# Designing a minibinder against an MSMEG_0570 family protein

The target is an MSMEG_0570 family nitrogen starvation response protein from Alphaproteobacteria.

Target sequence: MPEVRFTLRWPDGSEDVCYSPSTVITRFFTVGESYALPDFLTRARIGYEKASMRVAERYGYACTAAMAELDRIEARAATFEGQAEAAVACTAMSQ

Starting binder sequence: SATARILAYMAYMLRMYAKYFREAEENNASEELVREVAYLFVEDVKRGFRLLREAIEQDRRDNQ

Modelled complex:
């Protein structure tokens, strides 16, 4: 199953490279797009759960790496809660 | 049995999409995001039905 890495730019300008065990995540984020924080979190939650489901379909178990990556993303996003107009951009994507 | 395995897969898949749609509704997801999730749902349901038909035929043949 092809893996994906994508780069997020957070509201403070910092960047993180995120991992996904499935290309399905590319259906939820587009390079060059910015997402309001609630929309970003909705996309991330659905995308990683679907990625985990794809791993479970192939290998018979949930992918702990996908769940850990989502936890990290959610923790980072929480630090920006309360900021008016906070947005997260997808700046790069590769396989 | 093969049928039982595919039914378990389909039950899991349906639970996950119920969660996805509930989360999208609660967060006022864009029309674009809703369409994407719906597209994936249709693809997964079609795959599930195909696999289920194949599993039923396999089990029927195996139990004759």
């Amino acid at each position: 199953m092809p893996e994906v890495r994508f780069t997020l730019r957070w509201p403070d300008g910092s960047e993180d490279v995120c991992y996904s065990p499935s290309t399905v995540i590319t259906r939820f984020f587009t390079v060059g797009e910015s997402y309001a924080l609630p929309d970003f979190l909705t996309r991330a939650r659905i995308g990683y759960e679907k990625a985990s489901m794809r791993v479970a379909e192939r290998y018979g178990y949930a992918c702990t790496a996908a769940m850990a990556e989502l936890d990290r993303i959610e923790a980072r996003a929480a630090t920006f809660e309360g900021q008016a107009e906070a947005a997260v951009a997808c700046t790069a994507m590769s396989q | 049995s093969a049928t039982a395995r595919i039914l378990a897969y389909m039950a899991y898949m349906l639970r996950m999409y119920a969660k996805y749609f509930r989360e999208a509704e609660e967060n006022n997801a864009s029309e674009e995001l809703v369409r994407e999730v719906a597209y994936l749902f249709v693809e997964d349901v079609k795959r599930g039905f195909r696999l289920l038909r194949e599993a039923i035929e396999q089990d029927r043949r195996d139990n004759q």

Nothing here is measured in an assay: all structures and effects on binding are a model's predictions.

## The two binder helices

What does Y12I+L33H do, given that binder Y12 rests on target M53 and binder L33 sits against target F28, T42 and R43?

The mutant scores far below the starting design, which remains the parent sequence. The model cannot place it reliably on the target. A polar histidine may suit the surface around target F28 poorly, but either change could be responsible.

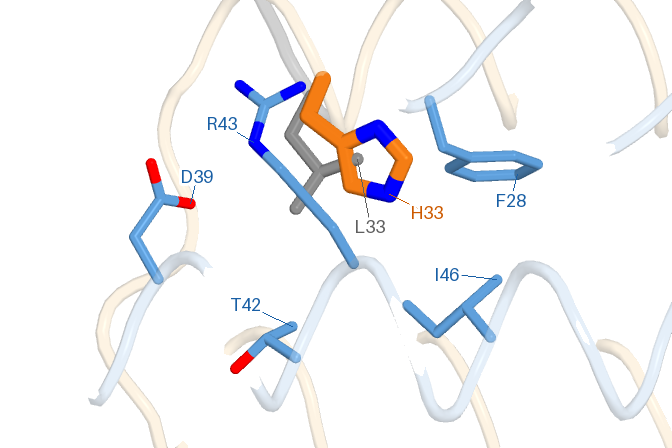
L33H, overlaid on the parent's pose, is shown near target F28, T42 and R43, with the old side chain gray, the new one orange and target residues blue. Throughout, dashed lines are the polar contacts of just the one model drawn; the text goes by what most predictions agree on, which may be fewer bonds.

How does Y20L+Y39F fare, when binder Y20 contacts target I46 and E49 and hydrogen-bonds to the target K50 backbone, and binder Y39 leans on target R27?

Predicted binding is about unchanged, so the parent sequence stays. L20 still touches target I46 and E49, and F39 still meets target R27. The backbone hydrogen bond is lost, suggesting that neither tyrosine hydroxyl is essential.

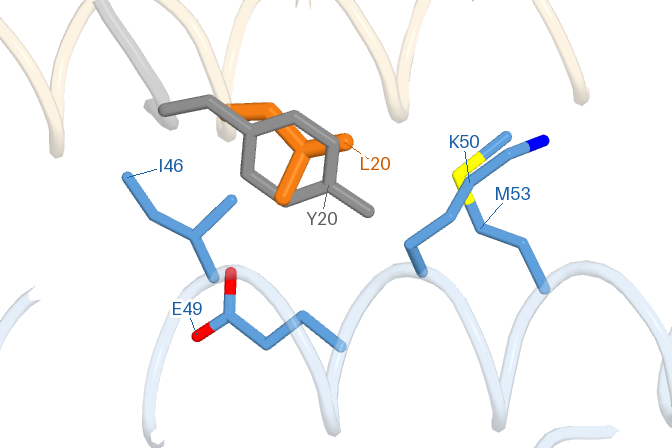
Y20L is shown with target I46, E49, K50 and M53.

What follows from Y9F+E23L, which removes binder Y9's hydrogen bond to target E57 and binder E23's salt bridge to target R45?

The pair is predicted to strengthen binding greatly, and this mutant becomes the parent sequence. F9 lies against target M53 and E57, L23 meets target I46, and binder Y17 and Y20 also reach target M53. Covering nonpolar surface probably pays better than the lost polar bonds, which compete with water, though neither change is tested alone.

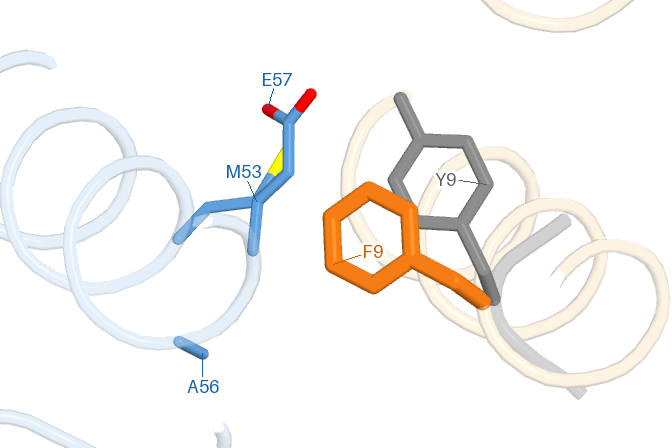
Y9F is shown with target M53, A56 and E57.

Binder E36 forms a salt bridge with target R27, and binder Y39 lies along the same arginine, so what does E36W+Y39H do?

It underperforms by a wide margin in silico and is dropped. W36 contacts target R27 and F28 and hydrogen-bonds to the R27 backbone, while H39 only grazes that arginine. On the first helix, binder Y17 and Y20 lose target M53. The bulky tryptophan may shift how the binder sits, although the histidine could also contribute.

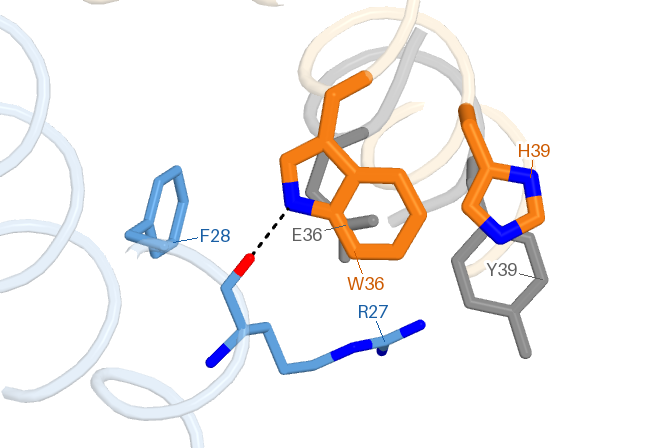
E36W+Y39H is shown with target R27 and F28.

What happens when D44E lengthens the binder acid that pairs with target K50?

Predicted binding is sharply reduced, and the parent sequence keeps D44. E44 retains the salt bridge but lies near the negative charge of target E57, while binder F9 and Y12 lose target M53. Aspartate also approaches E57 in some designs, so repulsion is at most a partial explanation; the extra methylene may disturb the fit of the neighboring helix.

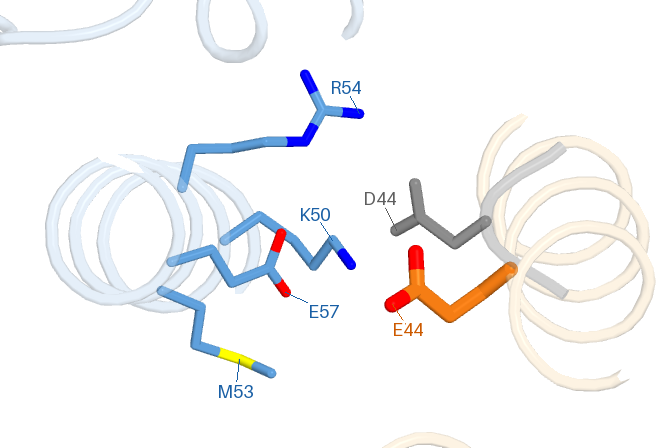
D44E is shown with target K50, M53, R54 and E57.

What is the effect of M13V+N27H, where binder M13 touches target M53 and binder N27 touches target T42?

The combination is computed to be strongly unfavorable and is not kept. V13 still reaches target M53, but binder Y17 no longer does, and H27 hardly meets target T42. These small shifts do not fully explain the result. Valine's low preference for helices may play a part.

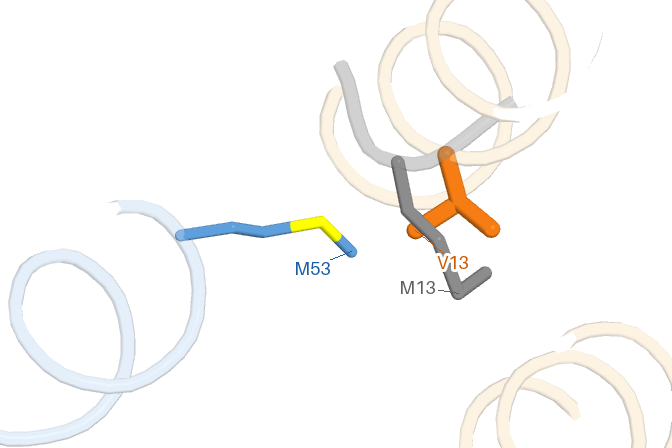
M13V is shown with target M53.

## Around target R27, F28 and K50

How does Y17Q+L40Y compare, given that binder Y17 covers target K50 and M53 and binder L40 nestles among target V24, R27 and F28?

It scores far below the parent sequence and is set aside. No dependable binding arrangement emerges, so its contacts are unknown. Tyrosine may be too large for the leucine's space, and glutamine offers less nonpolar surface than the ring it replaces.

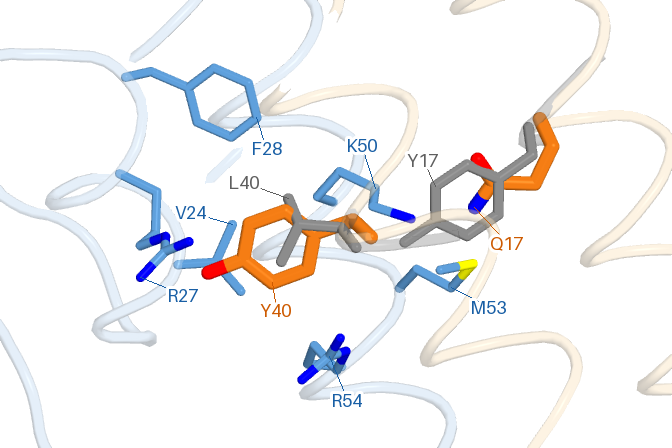
Y17Q+L40Y is shown with target V24, R27, F28, K50 and M53.

What about L40A+R47E, which shortens that same leucine and reverses the charge of binder R47, a salt-bridge partner of target E57?

These changes are predicted to weaken binding greatly, and neither is retained. A40 touches target K50 but loses target V24, R27 and F28, while E47 puts an acid beside target E57. Lost packing and charge repulsion are both plausible causes.

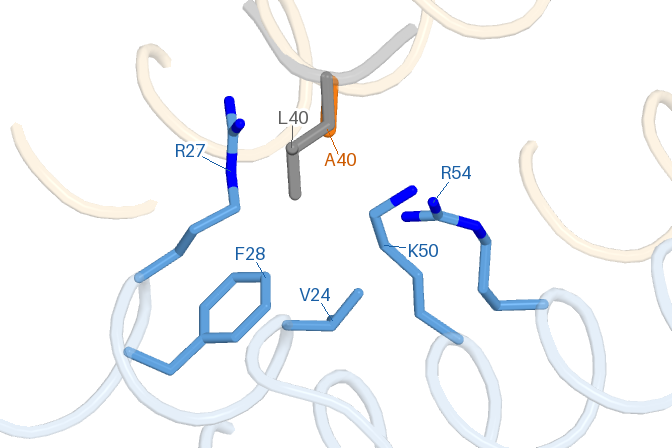
L40A is shown with target V24, R27, F28 and K50.

What does Y39E do by replacing the binder ring that rests on target R27 with an acid?

Predicted binding is essentially the same, and Y39 stays. Binder E39 and E43 both form salt bridges with target R27, while binder F9 and Y20 lose target M53. The new charge pairs seem to be worth about as much as the packing given up.

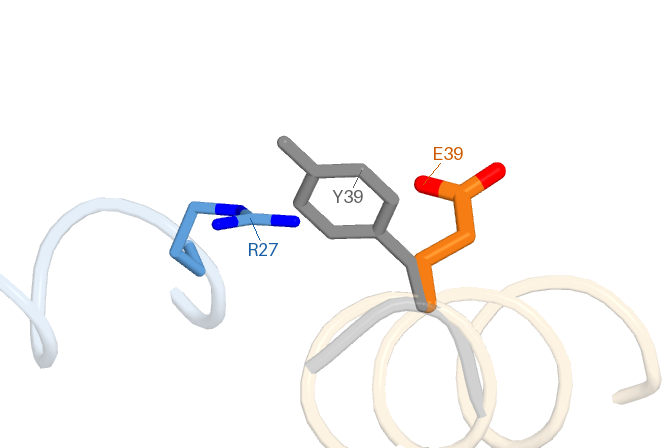
Y39E is shown with target R27.

Where does E36I+L51N land, when binder E36 pairs with target R27 and binder L51 only brushes target E57?

It outperforms the parent sequence in silico and takes its place. I36 lies against target R27 and F28, binder L40 trades target R27 for K50, and N51 remains at the fringe. A compact hydrophobic group beside the phenylalanine ring is a likely benefit, though it is not isolated here. Tryptophan reaches the same two residues in an unfavorable mutant, so size and shape may matter.

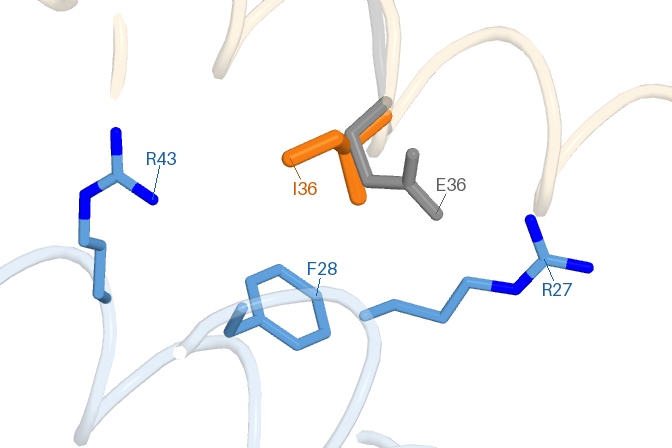
E36I is shown with target R27, F28 and R43.

How does the design respond to L40H+D44E, with binder L40 now touching target V24, F28 and K50, and binder D44 paired with that lysine?

Predicted binding is greatly reduced, so the parent sequence stands. The model finds no trustworthy placement for this mutant. D44E is already unfavorable alone in an earlier parent, so any added cost of putting histidine against a nonpolar patch cannot be separated out.

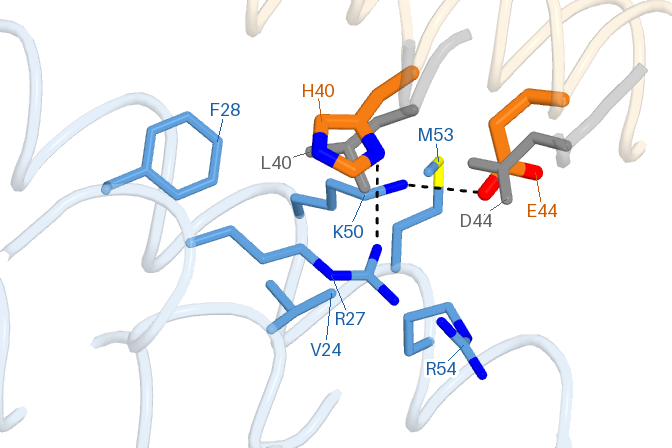
L40H+D44E is shown with target V24, R27, F28, K50 and R54.

## Along the target helix from T42 to E57

What comes of Y20W, which enlarges a binder ring that spans target I46, E49, K50 and M53 and hydrogen-bonds to the target backbone?

The change is computed to be favorable and joins the parent sequence. W20 covers the same four residues and hydrogen-bonds to target E49. Binder L23 gains target T42 and R45, and binder L40 regains target R27. The indole may settle its neighbors into a closer fit, although a few other contacts are lost.

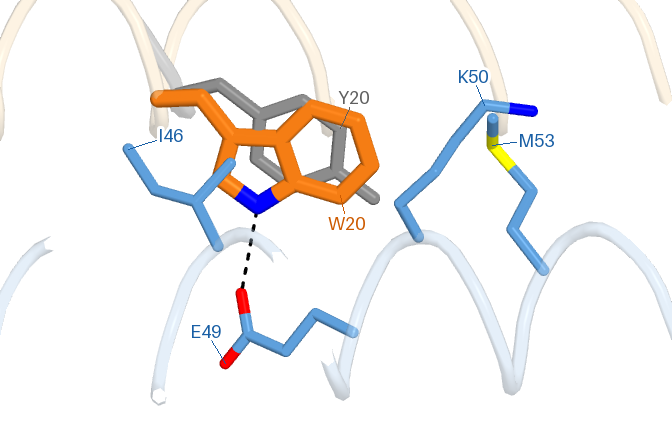
Y20W is shown with target I46, E49, K50 and M53.

Binder L23 now touches target T42, R45 and I46, and binder Y39 still rests on target R27, so how does L23E+Y39E do?

It scores about level with the parent sequence and is not adopted. E23 loses the leucine's packing and sits near the like charge of target E49, while binder E39 and E43 pair with target R27. Those salt bridges may offset a loss, or leucine at position 23 may matter less than its contacts suggest.

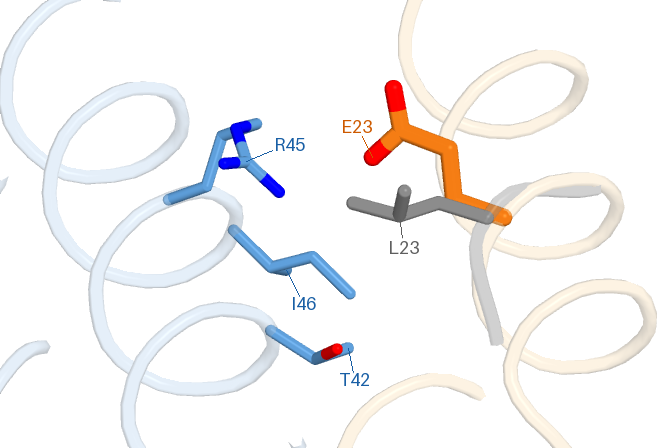
L23E is shown with target T42, R45 and I46.

What results from W20S+L40I, which removes the binder ring over target I46, E49, K50 and M53 and reshapes the leucine against target V24, R27, F28 and K50?

Predicted binding is roughly unchanged, and the parent sequence is retained. S20 hydrogen-bonds to target E49 and K50, and I40 holds on to target V24, R27 and F28. Isoleucine appears to preserve the nonpolar fit, and the polar bonds may partly replace the ring, but the two effects could also be canceling.

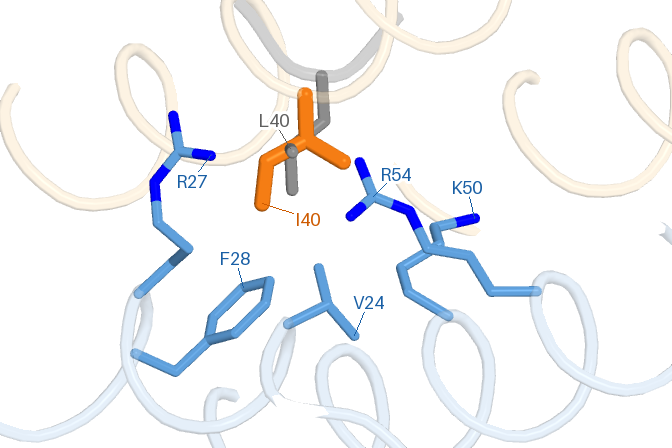
L40I is shown with target V24, R27, F28 and K50.

What does L33K do at the binder position that sits against target F28, T42 and R43?

This mutant falls far below the parent sequence in silico and is discarded. It has no reliably modeled position on the target. Lysine would bring a positive charge next to both an aromatic ring and an arginine, which probably spoils a site suited to leucine.

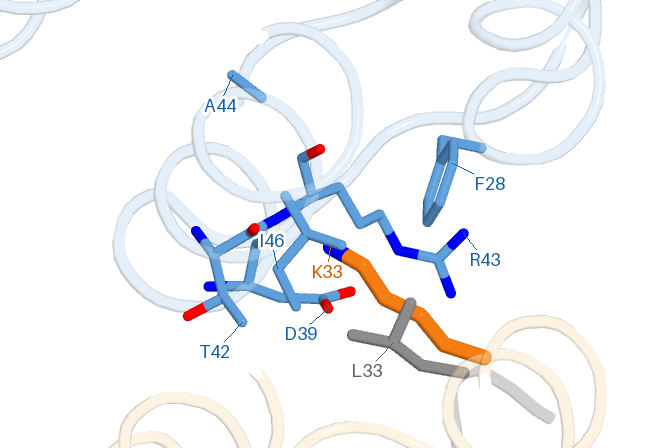
L33K, overlaid on the parent's pose, is shown with target F28, D39, T42, R43 and I46.

How does Y39E+R47S fare, given that binder Y39 contacts target R27, and binder R47 pairs with target E57 while lying near target K50 and R54?

Predicted binding barely moves, and neither change is carried forward. E39 again pairs with target R27, while S47 scarcely reaches target E57. The binder's arginine seems dispensable here, perhaps because nearby positive charges offset its salt bridge.

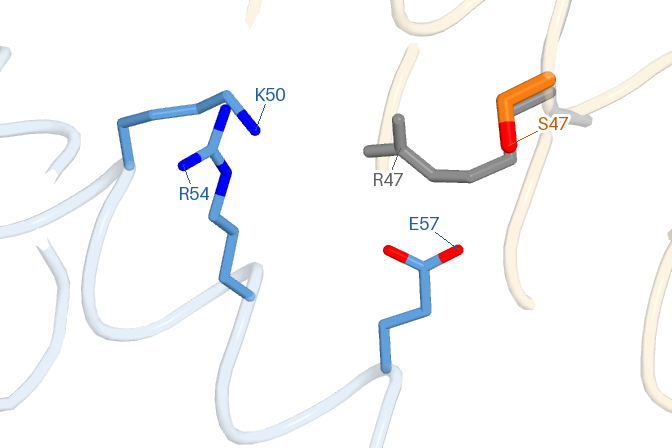
R47S is shown with target K50, R54 and E57.

What happens with Y17M+L23A, where binder Y17 touches target M53 and binder L23 touches target T42, R45 and I46?

The pair is computed to be highly unfavorable and is left behind. Neither new side chain keeps a stable contact with the target, and binder F9 and M13 lose target M53. Much of the first helix appears to loosen. Since position 23 tolerates glutamate in another mutant, losing Y17 may matter more, though this is not isolated.

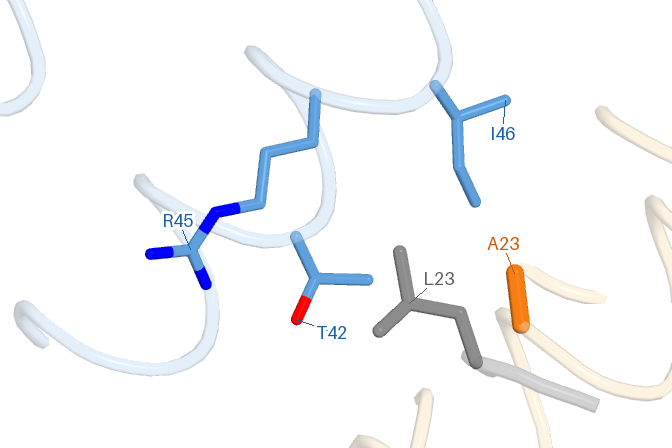
L23A is shown with target T42, R45 and I46.

What is the effect of M16Q+Y39E, with binder M16 lying on target E49 and M53 and binder Y39 on target R27?

The mutant scores about the same as the parent sequence, which stays. Q16 keeps target M53 but loses E49, and binder E39 and E43 pair with target R27. Glutamine is close to methionine in length and may supply enough of the same packing.

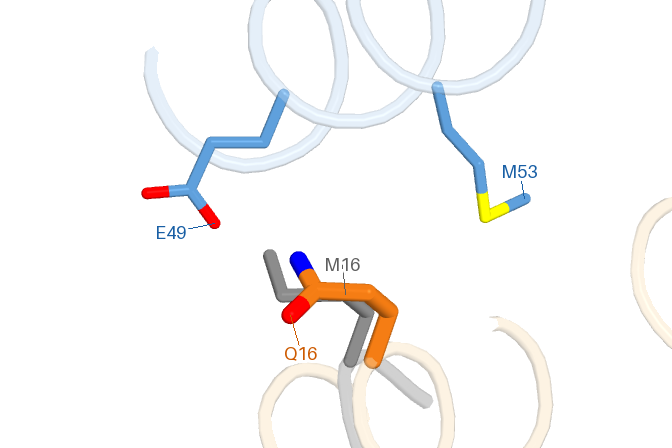
M16Q is shown with target E49 and M53.

## The whole interface

The best design carries Y9F+Y20W+E23L+E36I+L51N. It scores far above the starting design, and its interface is predicted with confidence.

Final binder sequence: SATARILAFMAYMLRMYAKWFRLAEENNASEELVRIVAYLFVEDVKRGFRNLREAIEQDRRDNQ

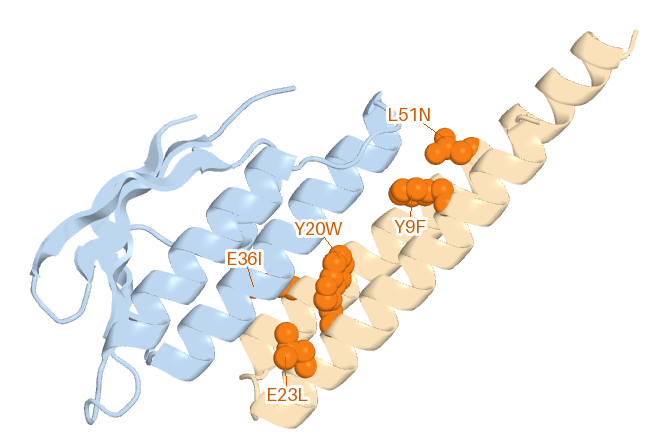
The final complex shows the target in pale blue, the binder in pale orange and the side chains that differ from the start as orange spheres.

What does this target want from a binder?

The predictions favor nonpolar cover over two neighboring areas. On the binder's second helix, L33, I36 and L40 surround target F28, and medium-sized aliphatic side chains suit them best. On the first helix, F9, Y12, M13, M16, Y17 and W20 gather around target M53, with W20 and L23 extending over target I46. Tryptophan is favored over tyrosine at position 20, although smaller residues are tolerated there in paired changes.

Among the binder's charged positions, the predictions favor the short aspartate at 44, facing target K50. Extra salt bridges to target R27 bring no clear gain, and binder positions 16, 23, 39 and 47 each accept some polar substitutions.

The clearest things to avoid are lysine at binder position 33 and glutamate at 44, each computed to be very unfavorable alone. With less certainty, since they come paired with other changes, the predictions also argue against histidine at 33, tryptophan at 36, alanine or a ring at 40, an acid at 47, and smaller replacements for Y12, M13 or Y17.